An antibody Fv against glycine cleavage system H protein

The surface that the binder covered on glycine cleavage system H protein, from a Dehalococcoidia bacterium, was a patch of loops and helical segments with a little strand. All structures and binding effects described here were predicted by computation, and none was measured.

Target sequence: MGEGEPTQTPHDLAYSNDHLWVRRDGGEALLGVTAFACDQLGEIVYVELPEAGTVLHQDEPFGVIESVKSVSDLFAPVSGLVVERNDAAVGAPEVIGQSPYGEGWLLRVSVGDEGEMDSLMDATTYRETFLGD

Starting Fv: VH: EVQLQESGPSLVKPSQTLSLTCSVTGDSVTSDAWSWIRKFPGNKLEYMGYILTSGSADYHPSLKSRISITRDTSKNQYYLQLNSVTTEDTATYYCASRHLNVWGAGTTVTVSS VL: DIVLTQSPATLSVTPGDSVSLSCRASQSIYRVLHWYQQKSHESPRLLIKYASRSLSGIPSRFSGSGSGTDFTLSINSVETEDFGMYFCQQDLQRLATFGGGTKLEIK

In silico complex, binder last:
Amino acid sequence: MGEGEPTQTPHDLAYSNDHLWVRRDGGEALLGVTAFACDQLGEIVYVELPEAGTVLHQDEPFGVIESVKSVSDLFAPVSGLVVERNDAAVGAPEVIGQSPYGEGWLLRVSVGDEGEMDSLMDATTYRETFLGD
Amino acid sequence: EVQLQESGPSLVKPSQTLSLTCSVTGDSVTSDAWSWIRKFPGNKLEYMGYILTSGSADYHPSLKSRISITRDTSKNQYYLQLNSVTTEDTATYYCASRHLNVWGAGTTVTVSS
Amino acid sequence: DIVLTQSPATLSVTPGDSVSLSCRASQSIYRVLHWYQQKSHESPRLLIKYASRSLSGIPSRFSGSGSGTDFTLSINSVETEDFGMYFCQQDLQRLATFGGGTKLEIK
Repeated sequence: MGEGEPTQTPHDLAYSNDHLWVRRDGGEALLGVTAFACDQLGEIVYVELPEAGTVLHQDEPFGVIESVKSVSDLFAPVSGLVVERNDAAVGAPEVIGQSPYGEGWLLRVSVGDEGEMDSLMDATTYRETFLGD
Repeated sequence: EVQLQESGPSLVKPSQTLSLTCSVTGDSVTSDAWSWIRKFPGNKLEYMGYILTSGSADYHPSLKSRISITRDTSKNQYYLQLNSVTTEDTATYYCASRHLNVWGAGTTVTVSS
Repeated sequence: DIVLTQSPATLSVTPGDSVSLSCRASQSIYRVLHWYQQKSHESPRLLIKYASRSLSGIPSRFSGSGSGTDFTLSINSVETEDFGMYFCQQDLQRLATFGGGTKLEIK
């Protein structure tokens, strides 16, 4: 369904300048790569992600994503303890581009600092900033 | 409520090292990322660099050879060290949060013989 | 290094005038452009983020516009409390840069 659907930017997420999204659920959050970034990257063939127990630091690289034409660092949108890594995405990286906000999630983290969320964009701001809406 | 306060010398001689301290209250120095900014005579602002929660720092390319930003968790402080200063380093120095939503009051440093 | 050029350097006005301050980027920064006010003896204060998003508590007479390389801060009906320095700042890259500032002063 849908024929050339516009790039999605779910309104319930927060977004970083480095094109990571954050979905809050209590004291935890899911992290992933935006559909816009996936479009810019093209076909995703490899991802390297930290194991559960790793501490992320906002604005620091935490992993690597590779497409057929480029390799990019993944920068943490928030600090937190990795509580779950999406091993399905590690084993089948194409899912990241196919379902960036669903099955293509990357990490689940325990978020410790609510103040860091204030540095992120809402969906309207992210779309206006990068997509021109 | 986070508050930042700069301290250090107001006068430094050319070729010496400028050392400034930022005291952080209302937050832990290790729970956030912090920056140093300076304002030159004539009102030009320069983002000098930052230190991340991990302790990693990054600096303005023009300063990389002579700048260091560090922290001391036991004192809840972070620091600016700028080596080999010249009169062109005369400025008001501010500490601020990494993303510039919280600023210190600023401290004026004159580099003069 | 992304250079931000602000103009004019000084703007002399009478309270009640409406003014526009310009910021031009050396390359596209999308809308990752923020505006600060700095009054005498004060630290900079964030007014507008992401080109046009006003912060809570900022008077409605302040508004921002622009994208790409050309940005404008507008002050509708300047008040005496508005005199001071205005800076644009980008952080599309991890190391932010600032414009050279515009001084808004009483005529």

Heavy-chain residues carry the prefix H:, light-chain residues L:, and target residues no prefix. Numbering is sequential along each chain and follows no antibody scheme. In the starting model, the heavy chain lay against H57, D59, E60 and S119, while the light chain reached N17, D18, D59, F75 and the stretch from M121 to F130. Each step was made on, and compared with, the best design so far, called the reference.

Step 1 combined L:R31N, L:V32K and L:Y50P. In CDR-L1, the arginine had rested against E128 and T129 and the valine against F130, while the CDR-L2 tyrosine had covered M121 and T125. Once these changes were made, the binder was predicted to hold the target more loosely, and they were dropped. No reliable pose emerged. Lost nonpolar packing or a loop strained by proline could have been responsible.

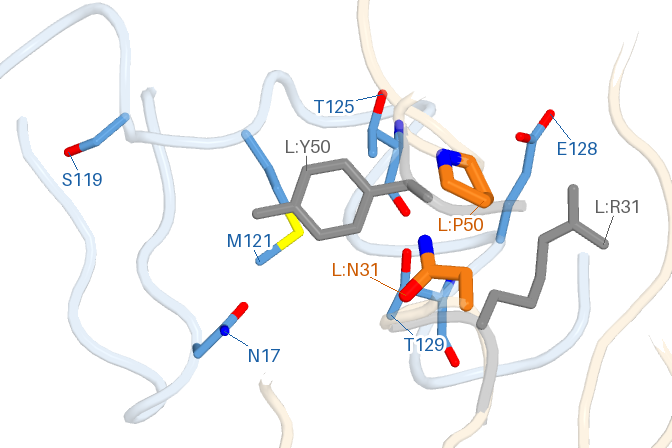
L:R31N and L:Y50P near M121, T125, E128 and T129, with old side chains in gray, new ones in orange and target residues in blue. Each close-up shows one of several predicted models, with close polar atoms joined by dashes; only those that persist from model to model count as bonds in the text.

Step 2 made L:D91T and L:R94Q in CDR-L3. The aspartate had formed a backbone hydrogen bond to N17, and the arginine had made salt bridges with D18 and D59 while leaning on F75. When it came to this pair, predicted binding got worse, so the starting design stayed. The variant could not be placed with confidence, but neutral glutamine cannot form salt bridges, which suggested one cause.

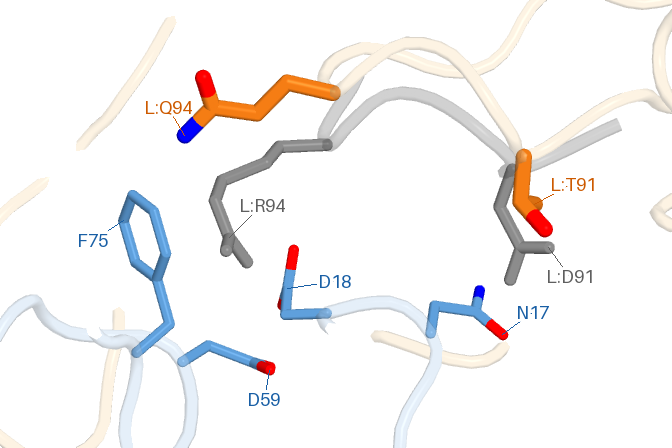
L:R94Q and L:D91T with N17, D18, D59 and F75.

Step 3 tried H:S54Y in CDR-H2, where the serine had touched H57 and hydrogen-bonded to E60 through both backbone and side chain. With the tyrosine acquired, the complex was expected to be less stable, and the change was set aside. Its contacts were uncertain. A large ring probably fitted poorly where a short hydroxyl side chain had met the carboxylate.

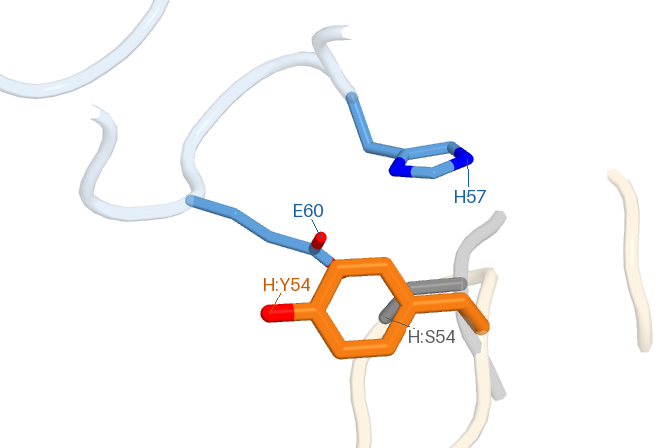
H:S54Y beside H57 and E60.

Step 4 introduced L:Y50E, replacing the ring that lay on M121 and T125. Against the reference, its computed binding was weaker, and the tyrosine was kept. There was no dependable structure to inspect, though a charged glutamate would plausibly be a poor partner for methionine.

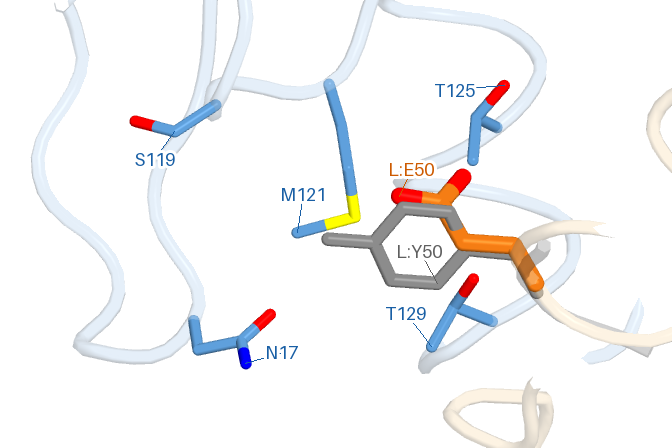
L:Y50E with S119, M121, T125 and T129.

Step 5 paired H:D32R in CDR-H1 with H:L52S in CDR-H2. The aspartate had made no lasting contact, and the leucine had sat against D59 and E60. In this variant, predicted recognition of the target was better, and it became the reference. H:R32 formed a salt bridge with D113 and touched G115, while H:S52 hydrogen-bonded to E60. Nearby, H:S31 met D113, H:T53 gained a hydrogen bond to S79, and the H:S54 backbone gained one to H57. Both new side chains appeared to suit their acidic surroundings, but their contributions could not be separated.

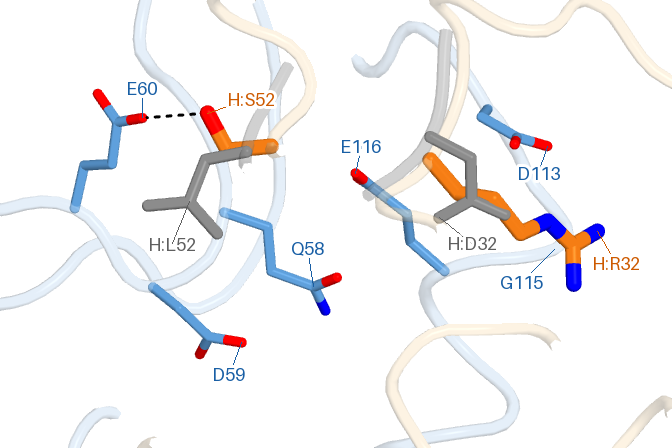
H:L52S and H:D32R with D59, E60, D113 and G115.

Step 6 made H:T53Y, at the CDR-H2 threonine that hydrogen-bonded to H57 and S79. Once it carried the tyrosine, the binder was modelled as binding far more loosely, and the change was discarded. No trustworthy pose was found. The tyrosine hydroxyl, held much farther from the backbone, was unlikely to serve the same partners.

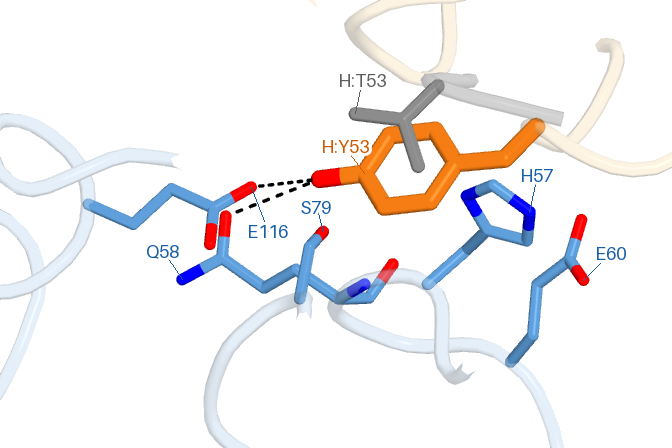
H:T53Y among H57, Q58, E60 and S79.

Step 7 joined H:S54D to L:Y50R. The serine had engaged H57 and E60, and the tyrosine M121 and T125. For this combination, predicted binding got much worse, and the reference stood. The new contacts could not be established. Aspartate may have repelled E60, and arginine may have been a poor substitute for the ring's flat surface.

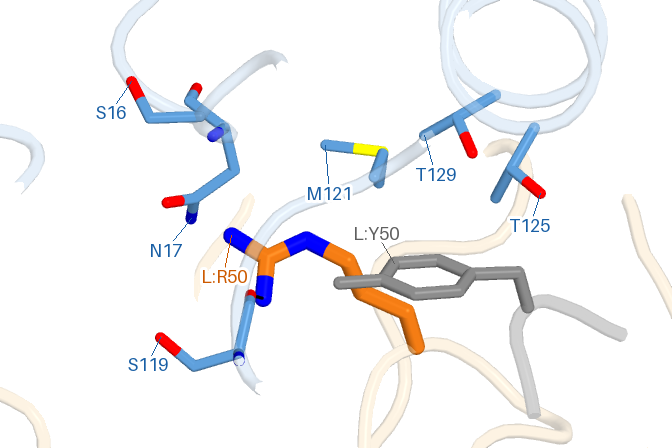
L:Y50R with N17, S119, M121 and T125.

Step 8 made H:S52M and H:T53S, where the serine had hydrogen-bonded to E60 and the threonine to H57 and S79. With both in place, the complex was computed to be less stable, and neither was retained. H:M52 merely rested on E60. H:S53 still bonded to H57 and added a backbone bond to E60, but no longer reached S79. The contacts of CDR-H1 with D113, including the salt bridge, also disappeared. These losses apparently outweighed gains such as new CDR-L1 contacts with F36 and T129.

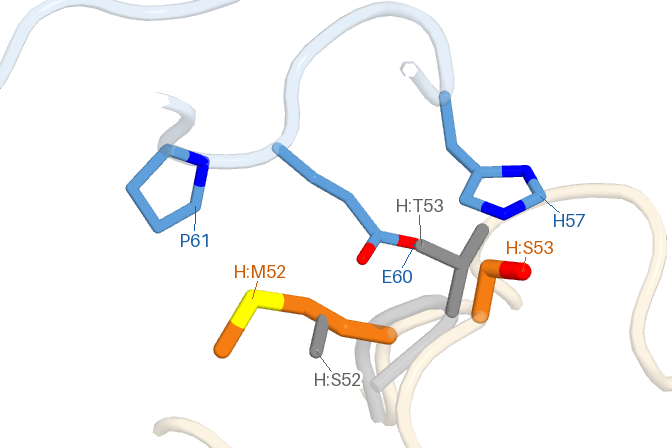
H:T53S and H:S52M beside H57, E60 and P61.

Step 9 altered CDR-H1 with H:D27N, H:S31N and H:R32V. All three old residues had faced D113: the aspartate as a nearby like charge, the serine in direct contact, and the arginine, which also touched G115, as a salt-bridge partner. Compared with the reference, predicted binding was far weaker, and the set was rejected. The pose was unresolved. Any relief from removing the like charge seemed too small to offset the other two substitutions.

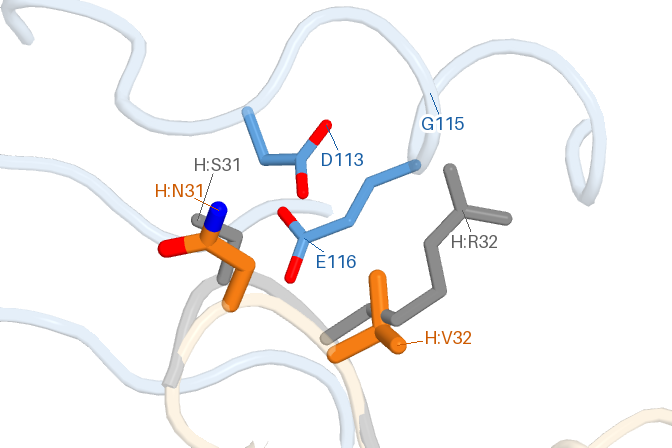
H:R32V and H:S31N with D113, G115 and E116.

Step 10 tried L:Y30V in CDR-L1, where the reference's tyrosine lay against F130. In the valine variant, modelled recognition was better, and the change was carried forward. L:V30 settled on T129, L:R53 gained packing against T125, and L:V32 left F130. The smaller side chain may have let the light chain sit more comfortably on the helix bearing T125 and T129.

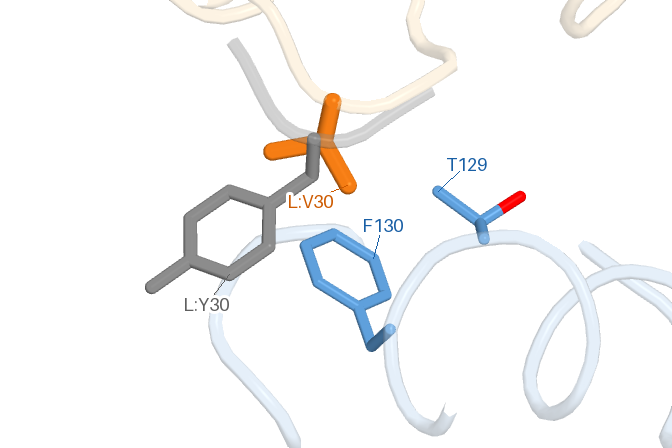
L:Y30V beside T129 and F130.

Step 11 combined H:H99R in CDR-H3 with the reversal L:V30Y. The histidine had hydrogen-bonded to D59 and touched S119, and the valine had touched T129. Once both were introduced, the binder was expected to bind more loosely, and the reference was unchanged. H:R99 made a salt bridge with D59, and L:Y30 lay on F36 and F130. Some light-chain contacts were gained, but the H:R32 salt bridge was lost, as were hydrogen bonds from H:S54 to H57 and from L:K49 to the D118 backbone. Undoing step 10 could have explained the result, so the arginine's own effect remained unknown.

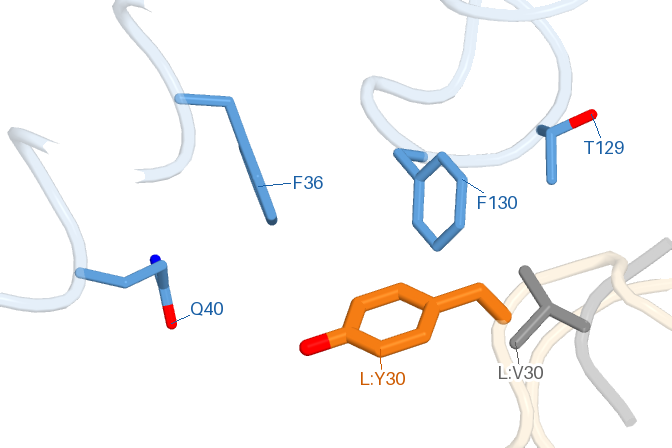
L:V30Y with F36, Q40, T129 and F130.

Step 12 made H:S31K, H:S54L and H:N101K. H:S31 had touched D113, H:S54 had bonded to H57 and E60, and H:N101 in CDR-H3 had only grazed D118. When it came to this trio, computed binding got much worse, and none was kept. No convincing pose was obtained. Leucine's inability to hydrogen-bond to E60 was a likely cost, although the lysines could also have contributed.

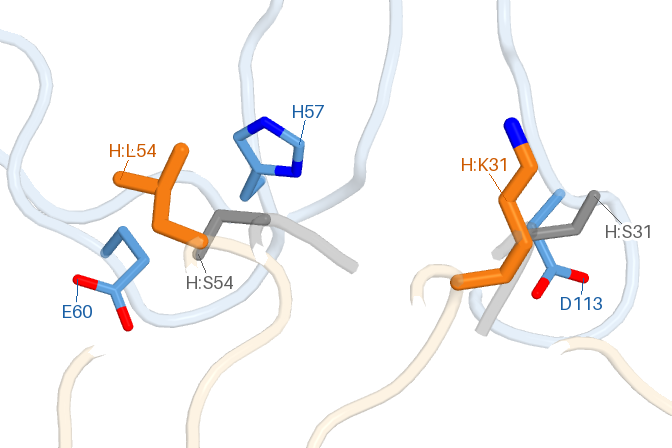
H:S54L and H:S31K with H57, E60 and D113.

Step 13 changed CDR-L2 through L:Y50T, L:S52G and L:R53I. The tyrosine had covered M121 and T125, the serine had brushed E128, and the arginine had made a salt bridge with D122 and a hydrogen bond to T125. With these acquired, the complex was predicted to be far less stable, and the old loop stayed. The binding geometry was unclear, but giving up the ring and the charge together probably removed much of this loop's hold.

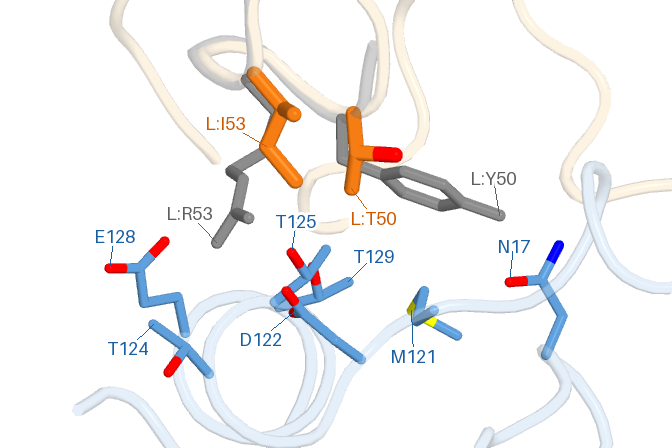
L:Y50T and L:R53I with M121, D122, T125 and E128.

Step 14 brought together H:D58N, H:N101D and L:D91T. H:D58 in CDR-H2 had lacked any consistent contact, while H:N101 and L:D91 had only skimmed D118 and N17, respectively. Against the reference, predicted binding was stronger, and all three were adopted. The new side chains did little directly: H:N58 remained uninvolved, H:D101 grazed G115 and L:T91 grazed N17. The pose shifted, however, so that H:R98 and H:H99 hydrogen-bonded to Q58 and H:H99 met G115. D113 lost its contact with H:S31 and its salt bridge with H:R32, but also its closeness to the like charge of H:D27. The benefit may have come from this repositioning, though the contacts did not reveal which change drove it.

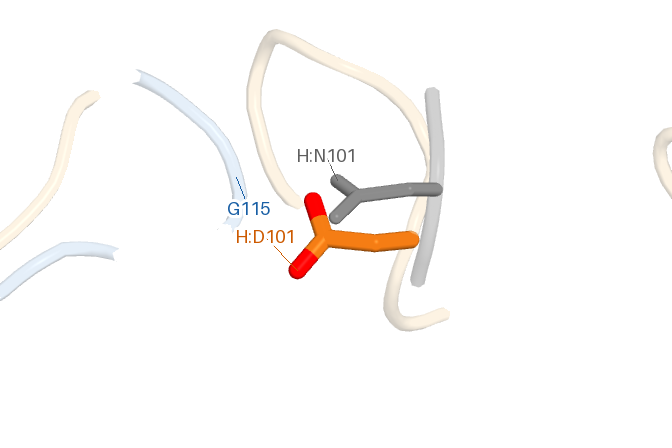
H:N101D beside G115, with the old binder laid onto the new pose.

The best design overall came from step 14 and was predicted to bind far better than the start. It carried H:D32R, H:L52S, H:D58N, H:N101D, L:Y30V and L:D91T.

Final Fv: VH: EVQLQESGPSLVKPSQTLSLTCSVTGDSVTSRAWSWIRKFPGNKLEYMGYISTSGSANYHPSLKSRISITRDTSKNQYYLQLNSVTTEDTATYYCASRHLDVWGAGTTVTVSS VL: DIVLTQSPATLSVTPGDSVSLSCRASQSIVRVLHWYQQKSHESPRLLIKYASRSLSGIPSRFSGSGSGTDFTLSINSVETEDFGMYFCQQTLQRLATFGGGTKLEIK

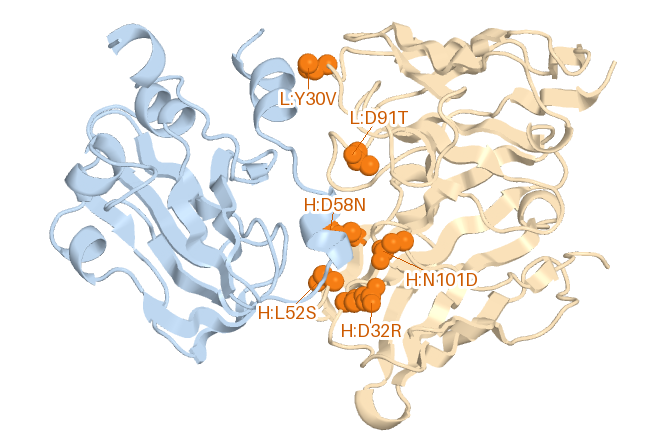
The whole final complex, with the target in pale blue, the binder in pale orange and side chains that differ from the start as orange spheres.

For this target, the predictions favored small hydroxyl side chains in CDR-H2, where H:S52, H:T53 and H:S54 shared hydrogen bonds with H57, E60 and S79. Around them, they favored basic or hydrogen-bonding residues: H:R98, H:H99 and L:R94 at Q58 and D59, L:R31 at E128, and H:R32 against D113, although that salt bridge was dispensable. On the light chain, they preferred an aromatic L:Y50 over M121 and T125 and a compact L:V30 on T129.

The clearest things to avoid, each tested alone, were tyrosine in place of H:T53, H:S54 or L:V30, and glutamate in place of L:Y50. Every other replacement of H:T53, H:S54 or L:Y50 also belonged to a variant with poorer predicted binding, though always alongside other changes.